Design review of a minibinder against an HPr-related protein

The site on this target, an HPr-related phosphotransferase system protein from Lentisphaera, mixes exposed hydrocarbon with charged side chains and backbone polar groups. Covering hydrocarbon is generally favorable, but polar groups stripped of water need new partners, and a binder must manage both at once.

Target sequence: MNRQIKVTVSNEYGLHARPAAMIVRALGDFESEVLLKTDSEEANCRNILDLMSLAAACGQELDIHANGPDSEDAINKLKDLFESKFGE

The starting design is a 65-residue minibinder with two helices and no reliable placement on the target.

Starting sequence: SEAEIIFRENMIDLGEIIRELMEEIDESFESGEISSKKYKKMRKILAESRELDKKEIIKQKKANQ

Predicted structure:
Amino acid sequence: MNRQIKVTVSNEYGLHARPAAMIVRALGDFESEVLLKTDSEEANCRNILDLMSLAAACGQELDIHANGPDSEDAINKLKDLFESKFGE
Amino acid sequence: SEAEIIFRENMIDLGEIIRELMEEIDESFESGEISSKKYKKMRKILAESRELDKKEIIKQKKANQ
């Protein structure tokens, strides 16, 4: 039900519009609520402006929090996106 | 090929999305919903994303010759 993992931004330009759009689109298949968190901020992964406002840079570590019936699948999908560097 | 079909069907029009987001924050600023400082910060982030997207499109066009 509740799932949490750590990921690291590893694509060169960080969490700009293209990676943010990929995250929002990926969550279209899931019902869970998903947040990305830094030490000081959090972003709703269904809101592209929230995601971009984190201004997460390459090398930055983030927490992914997912809550819902498909939270494990949702978090694994996002984990795959981060690990593949958003195809960048 | 199958890869080309998947890429085309999943392509996101970032230029249109960025334009719509700029409109949204402009309206929020004019209505007083966000501060001048936050508005300037968000406009800068969106403008930088737009420039990165343009560079990636040019890079891909050169690769296709």

All structures and binding effects here are computed estimates that only experiments could confirm. Each mutant is made from, and compared with, the best design so far, called the incumbent. Substitutions are always in the binder.

Mutant 1. Glu24 to Ile in helix 1, with Leu52 to Ile in helix 2, yields a binder predicted to grip the target about as firmly as the incumbent. Ile52 lies against the rings of target Tyr13 and His16, while Ile24 finds no lasting partner. That local packing brings no clear gain, and neither substitution is kept.

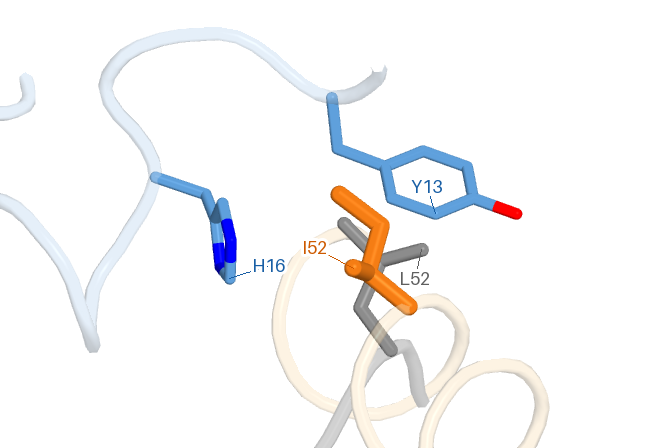
Leu52 to Ile beside target Tyr13 and His16, with the old side chain gray, the new one orange and target residues blue. Throughout, dashed lines are the polar contacts of just the one model drawn; a bond that most other predictions lack is treated as absent in the text.

Mutant 2. Introduce Ile17 to Arg in helix 1 and predicted binding hardly shifts. A long, positive side chain replaces a branched hydrocarbon, but the binder still has no dependable position. Ile17 stays.

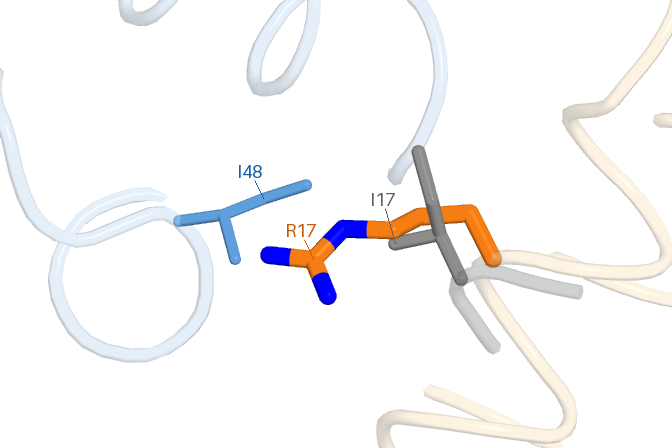
Ile17 to Arg, with target Ile48.

Mutant 3. The computed effect of Met42 to Phe in helix 2 is roughly neutral. Trading a flexible side chain for an aromatic ring leaves the docking unresolved, so the substitution is dropped.

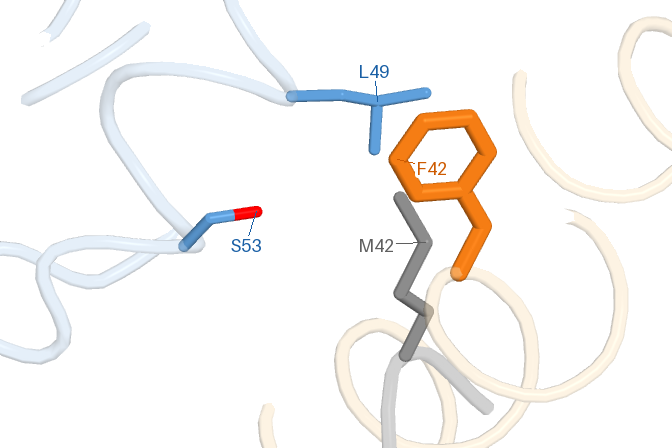
Met42 to Phe, with target Leu49 and Ser53.

Mutant 4. The sequence containing Leu46 to Glu and Ser49 to Ala, both in helix 2, is predicted to bind about as tightly as before. One adds a charge and the other removes a hydroxyl, but without a settled complex neither can be judged by its contacts. Neither is retained.

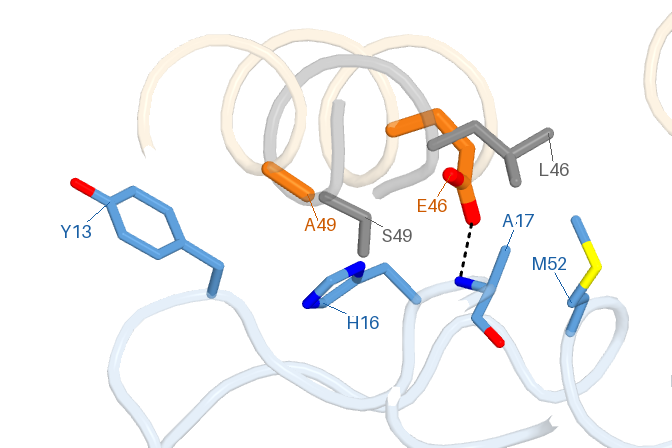
Leu46 to Glu and Ser49 to Ala, with the old binder overlaid on the new pose beside target Tyr13, His16, Ala17 and Met52.

Mutant 5. For Asn10 to Glu in helix 1, predicted affinity stays about level. The binder's placement is as uncertain with a carboxylate here as with an amide, and the starting design remains the incumbent.

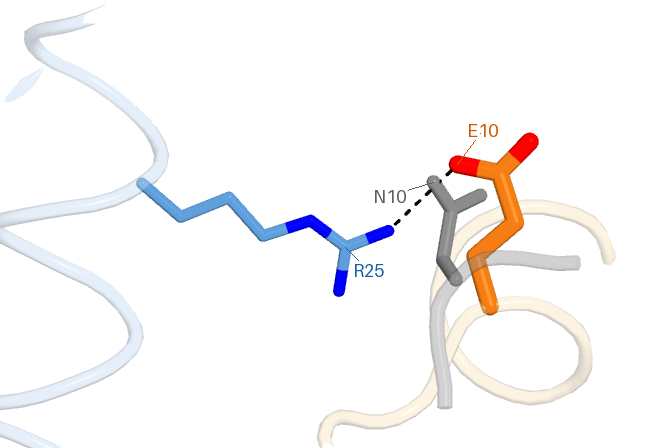
Asn10 to Glu, with target Arg25.

Mutant 6. With Leu46 to Ile in helix 2, computed affinity is higher than the incumbent's. The binder now takes a defined position, with Ile46 against target Leu49. The side chain keeps its size but branches closer to the backbone, which may fit this hydrophobic spot better. This mutant becomes the incumbent.

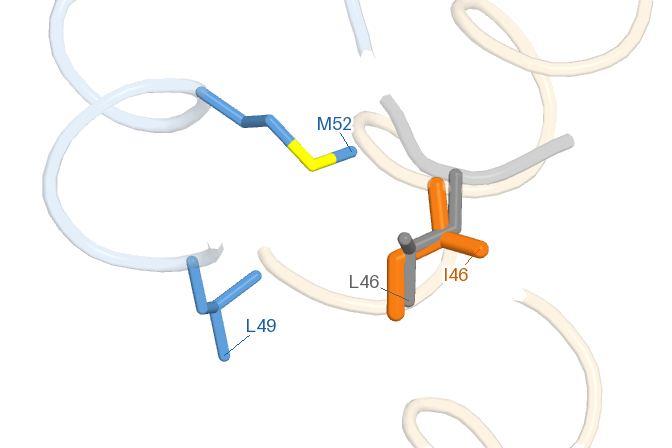
Leu46 to Ile, with target Leu49 and Met52.

Mutant 7. Ile25 to Val in helix 1, with Ile45 to Leu in helix 2, yields a binder expected to grip more firmly. Position 25 grazes target Leu49 before and after, while Leu45 touches target Met52 and Ser53 more lightly than Ile45 does. These contacts do not explain the gain, and the two substitutions go forward together.

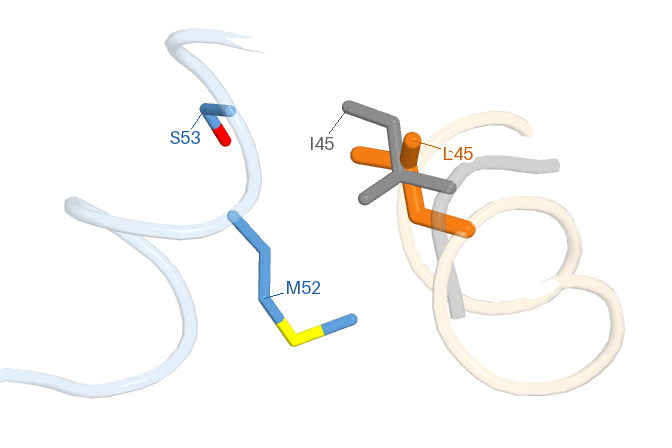
Ile45 to Leu, with target Met52 and Ser53.

Mutant 8. Introduce Met11 to Leu in helix 1 and there is no real shift in modelled binding. Met11 brushes target Arg18, and Leu11 brushes both Arg18 and Arg25. Such glancing contacts probably contribute little, and Met11 stays.

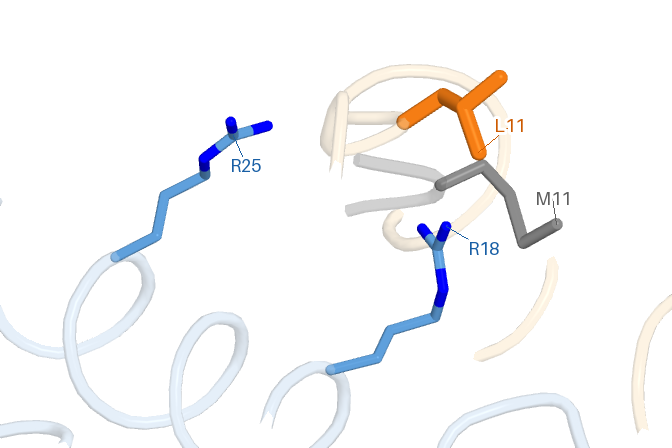
Met11 to Leu, with target Arg18 and Arg25.

Mutant 9. The predicted effect of Gln60 to Asn in helix 2 is negative. Gln60 hydrogen-bonds to the backbone of target Gly87, which Asn, one methylene shorter, apparently cannot reach. Binder Lys59 also loses its salt bridge to target Glu12, and binder Lys55 and Glu56 leave target Tyr13. New packing on target Met52 and Ser53 does not compensate, so Gln60 stays.

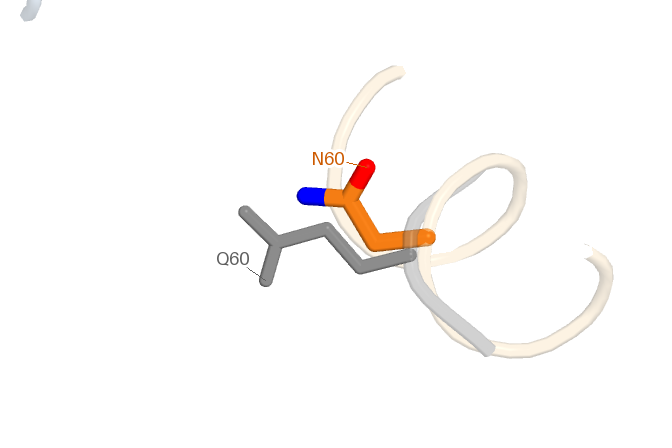
Gln60 to Asn, with the old binder overlaid on the new pose and no target residue near enough to draw.

Mutant 10. The sequence containing Ile6 to Leu in helix 1 binds with essentially unchanged predicted tightness. Neither isomer keeps contact with the target, which probably accounts for the indifference. The incumbent stands.

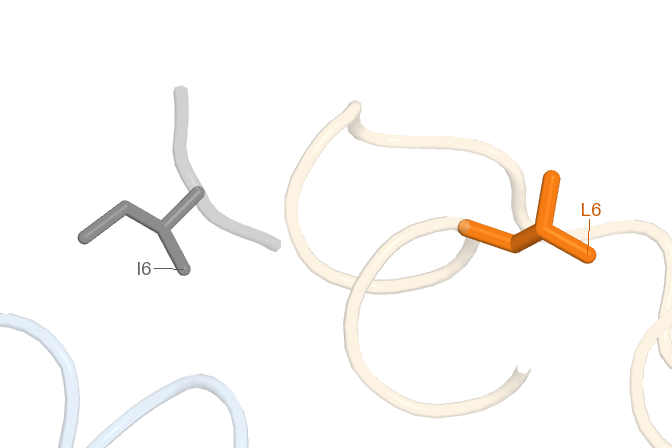
Ile6 to Leu, with the old binder overlaid on the new pose and no target residue within drawing range.

Mutant 11. For Ile12 to Ala in helix 1 plus Glu56 to Thr in helix 2, predicted affinity falls. Ala12 gives up Ile12's packing on target Ala21 and Met22 and its backbone hydrogen bond to target Arg18. Thr56 removes a like charge near target Glu88 and still touches that residue, but loses target Tyr13. The lost contacts plausibly outweigh any relief of repulsion, though the blame cannot be divided. Both are dropped.

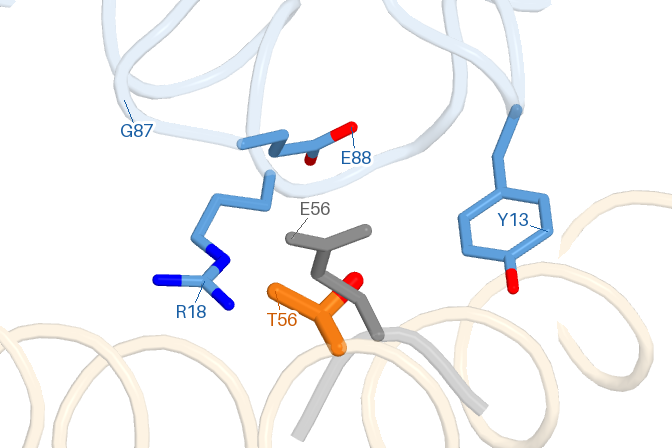
Glu56 to Thr, with target Tyr13, Arg18, Gly87 and Glu88.

Mutant 12. With Phe7 to Ile and Glu24 to Met, both in helix 1, computed affinity is lower. Phe7 rests on target Gly87 and Glu24 skims target Leu49, whereas neither replacement holds a contact. Binder Ile12 gains packing on target Arg18, but losing the aromatic ring may cost more. Neither substitution is tested alone or kept.

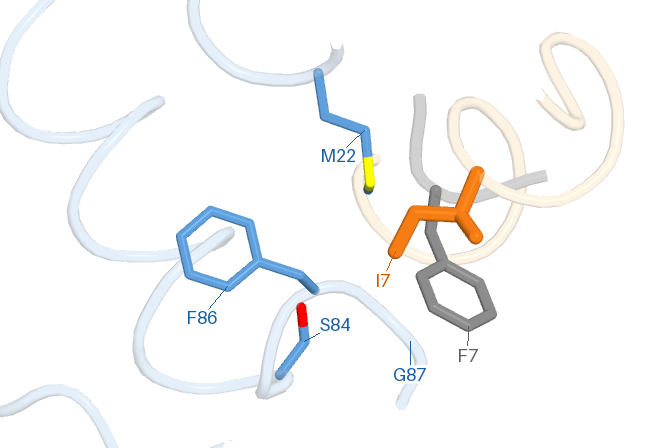
Phe7 to Ile, with target Met22, Ser84, Phe86 and Gly87.

Mutant 13. Leu21 to Trp in helix 1 yields a binder predicted to grip far less firmly. Leu21 nestles against target Ile48 and Leu49, and with Trp the binder no longer docks reliably. The indole is probably too bulky for this aliphatic patch, so Leu21 stays.

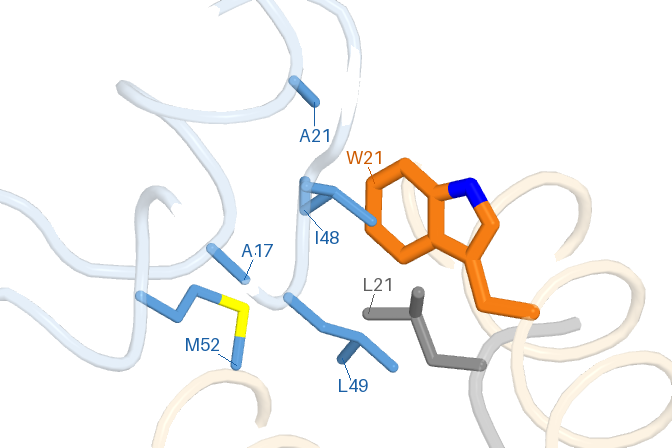
Leu21 to Trp, with target Ala17, Ala21, Ile48, Leu49 and Met52.

Mutant 14. Introduce Ile17 to Phe in helix 1 and Ser49 to Leu in helix 2, and the result is a steep decline in predicted binding. In the incumbent, Ile17 just reaches target Ile48, while Ser49 sits against target Ala17 and hydrogen-bonds to its backbone. The mutant has no dependable placement. Leu lacks the hydroxyl and may crowd that close approach, although Phe could also be responsible. Both are discarded.

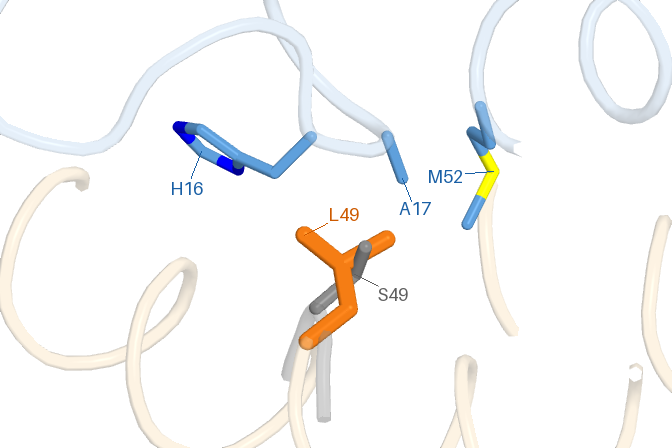
Ser49 to Leu, with the mutant overlaid on the earlier design's pose beside target His16, Ala17 and Met52.

Mutant 15. The computed effect of Ser28 to Met in helix 1 with Ile57 to Leu in helix 2 is positive. Unlike Ser28, Met28 lightly touches target Leu49, while position 57 has no lasting contact before or after. Binder Leu45 also settles onto target Met52. Fuller coverage of the hydrophobic patch may explain the gain, and both substitutions enter the incumbent.

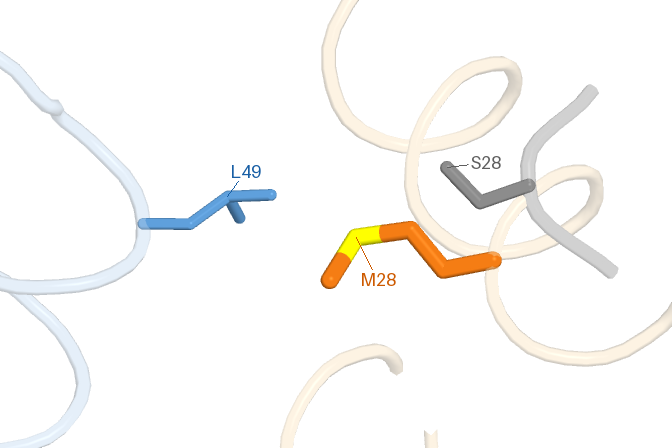
Ser28 to Met, with target Leu49.

Mutant 16. The sequence containing Met42 to Glu in helix 2 is predicted to bind far more tightly. Both side chains lie against target Leu49, but the binder shifts. Its Asp13 gains a salt bridge to target Arg25, its Ile17 meets target Ala21, and its Leu21 reaches target Met52. In exchange, binder Leu14 and Ser49 stop packing against target Ala17, and binder Glu24 against target Leu49. The benefit seems to come from this repositioning, since Glu42 itself gains no partner. This mutant becomes the incumbent.

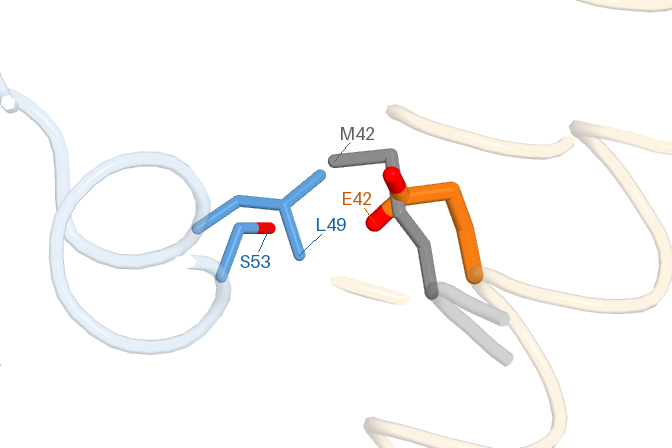
Met42 to Glu, with target Leu49 and Ser53.

Mutant 17. For Leu14 to Thr in helix 1 plus Leu57 to Tyr in helix 2, expected affinity falls. Both leucines in the incumbent rest on target Arg18; Thr14 keeps that contact but Tyr57 does not. Helix 2 gains packing on target His16, while helix 1 loses its salt bridge to target Arg25 and packing on target Ala21 and Leu49. The pair seems to unseat helix 1 and is rejected.

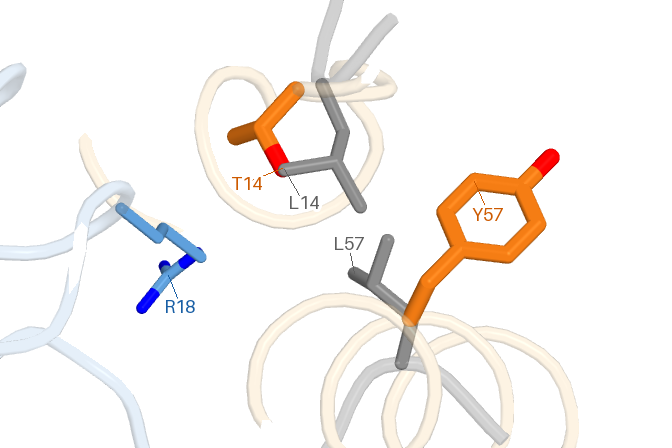
Leu14 to Thr and Leu57 to Tyr, with target Arg18.

Mutant 18. With Gln60 to Met in helix 2, computed affinity is far lower. Met60 leans on target Arg18 in place of the hydrogen bond to target Gly87. Binder Leu52 gains packing on target His16 as binder Asp53 loses it, and binder Asn10 leaves target Arg18. Together with the Asn result, this suggests that position 60 needs both an amide and sufficient reach. Gln60 stays.

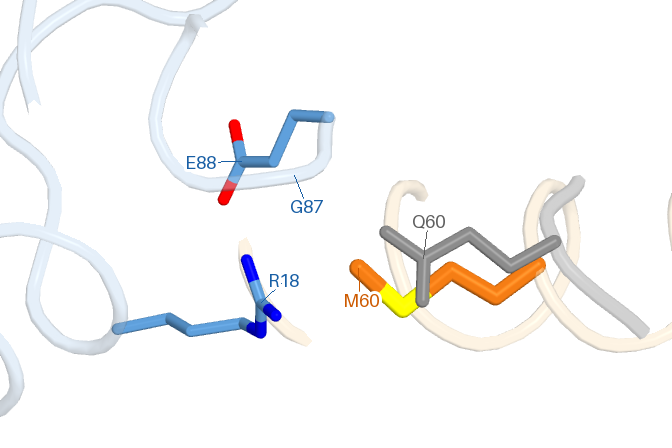
Gln60 to Met, with target Arg18, Gly87 and Glu88.

Mutant 19. Glu42 to Tyr with Glu56 to Val, both in helix 2, yields a binder predicted to grip far less firmly. Tyr42 still contacts target Leu49, and Val56 keeps target Tyr13 and Glu88 without the charge repulsion. However, binder Asp13 loses target Arg25, binder Leu21 loses target Met52, and binder Asn10 loses target Arg18. This resembles a partial reversal of the shift in mutant 16, though neither substitution is isolated. Both are dropped.

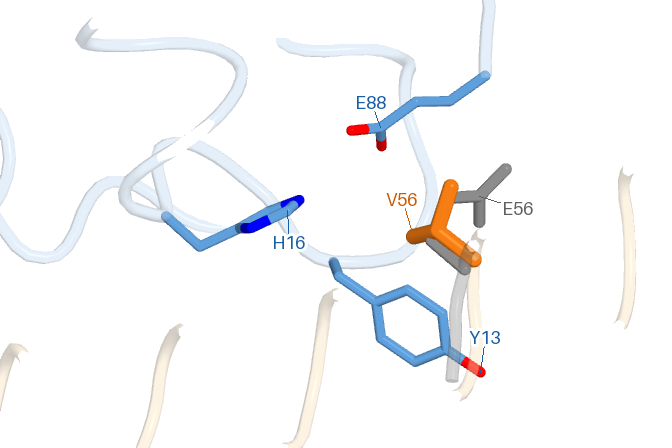
Glu56 to Val, with target Tyr13, His16 and Glu88.

The best design overall is mutant 16, which carries Ile25 to Val, Ser28 to Met, Met42 to Glu, Ile45 to Leu, Leu46 to Ile and Ile57 to Leu. It has a confidently modelled interface and is predicted to bind far better than the start.

Final sequence: SEAEIIFRENMIDLGEIIRELMEEVDEMFESGEISSKKYKKERKLIAESRELDKKELIKQKKANQ

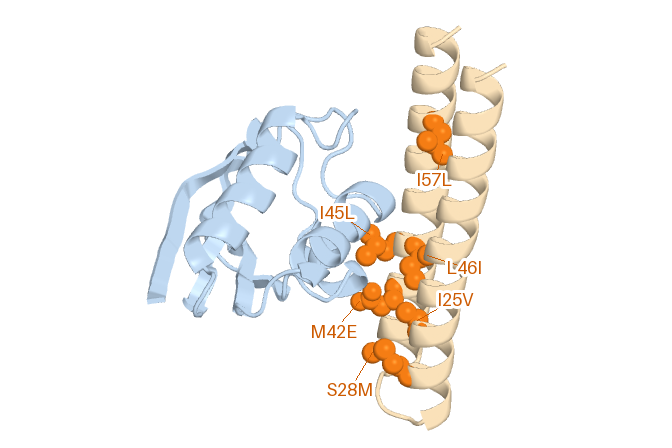
The whole final complex, with the target pale blue, the binder pale orange and side chains that differ from the start as orange spheres.

The predictions favor medium-sized aliphatic side chains over target Ile48, Leu49 and Met52, supplied by binder Leu21, Leu45 and Ile46. Beside them, they favor Glu at binder position 42, which accompanies a pose that pairs binder Asp13 with target Arg25. In that pose, binder Asn10, Leu14 and Leu57 flank target Arg18, while binder Leu52, Lys55 and Glu56 cover target Tyr13.

The favored polar contacts largely address the target's backbone: binder Ser49 bonds to that of Ala17, binder Asp53 to that of Ala17 and Arg18, and binder Gln60 to that of Gly87. Asp53 also bonds to target His16, and binder Lys59 pairs with target Glu12. Of these, only Gln60 is tested by single substitutions.

The predictions argue against Trp at binder position 21 and against shortening Gln60 or removing its amide. Less certainly, because the substitutions come in pairs, they disfavor added bulk at 17 and 49, Tyr at 42 or 57, and Thr or Val at 56, even though replacing Glu56 removes an apparent charge conflict.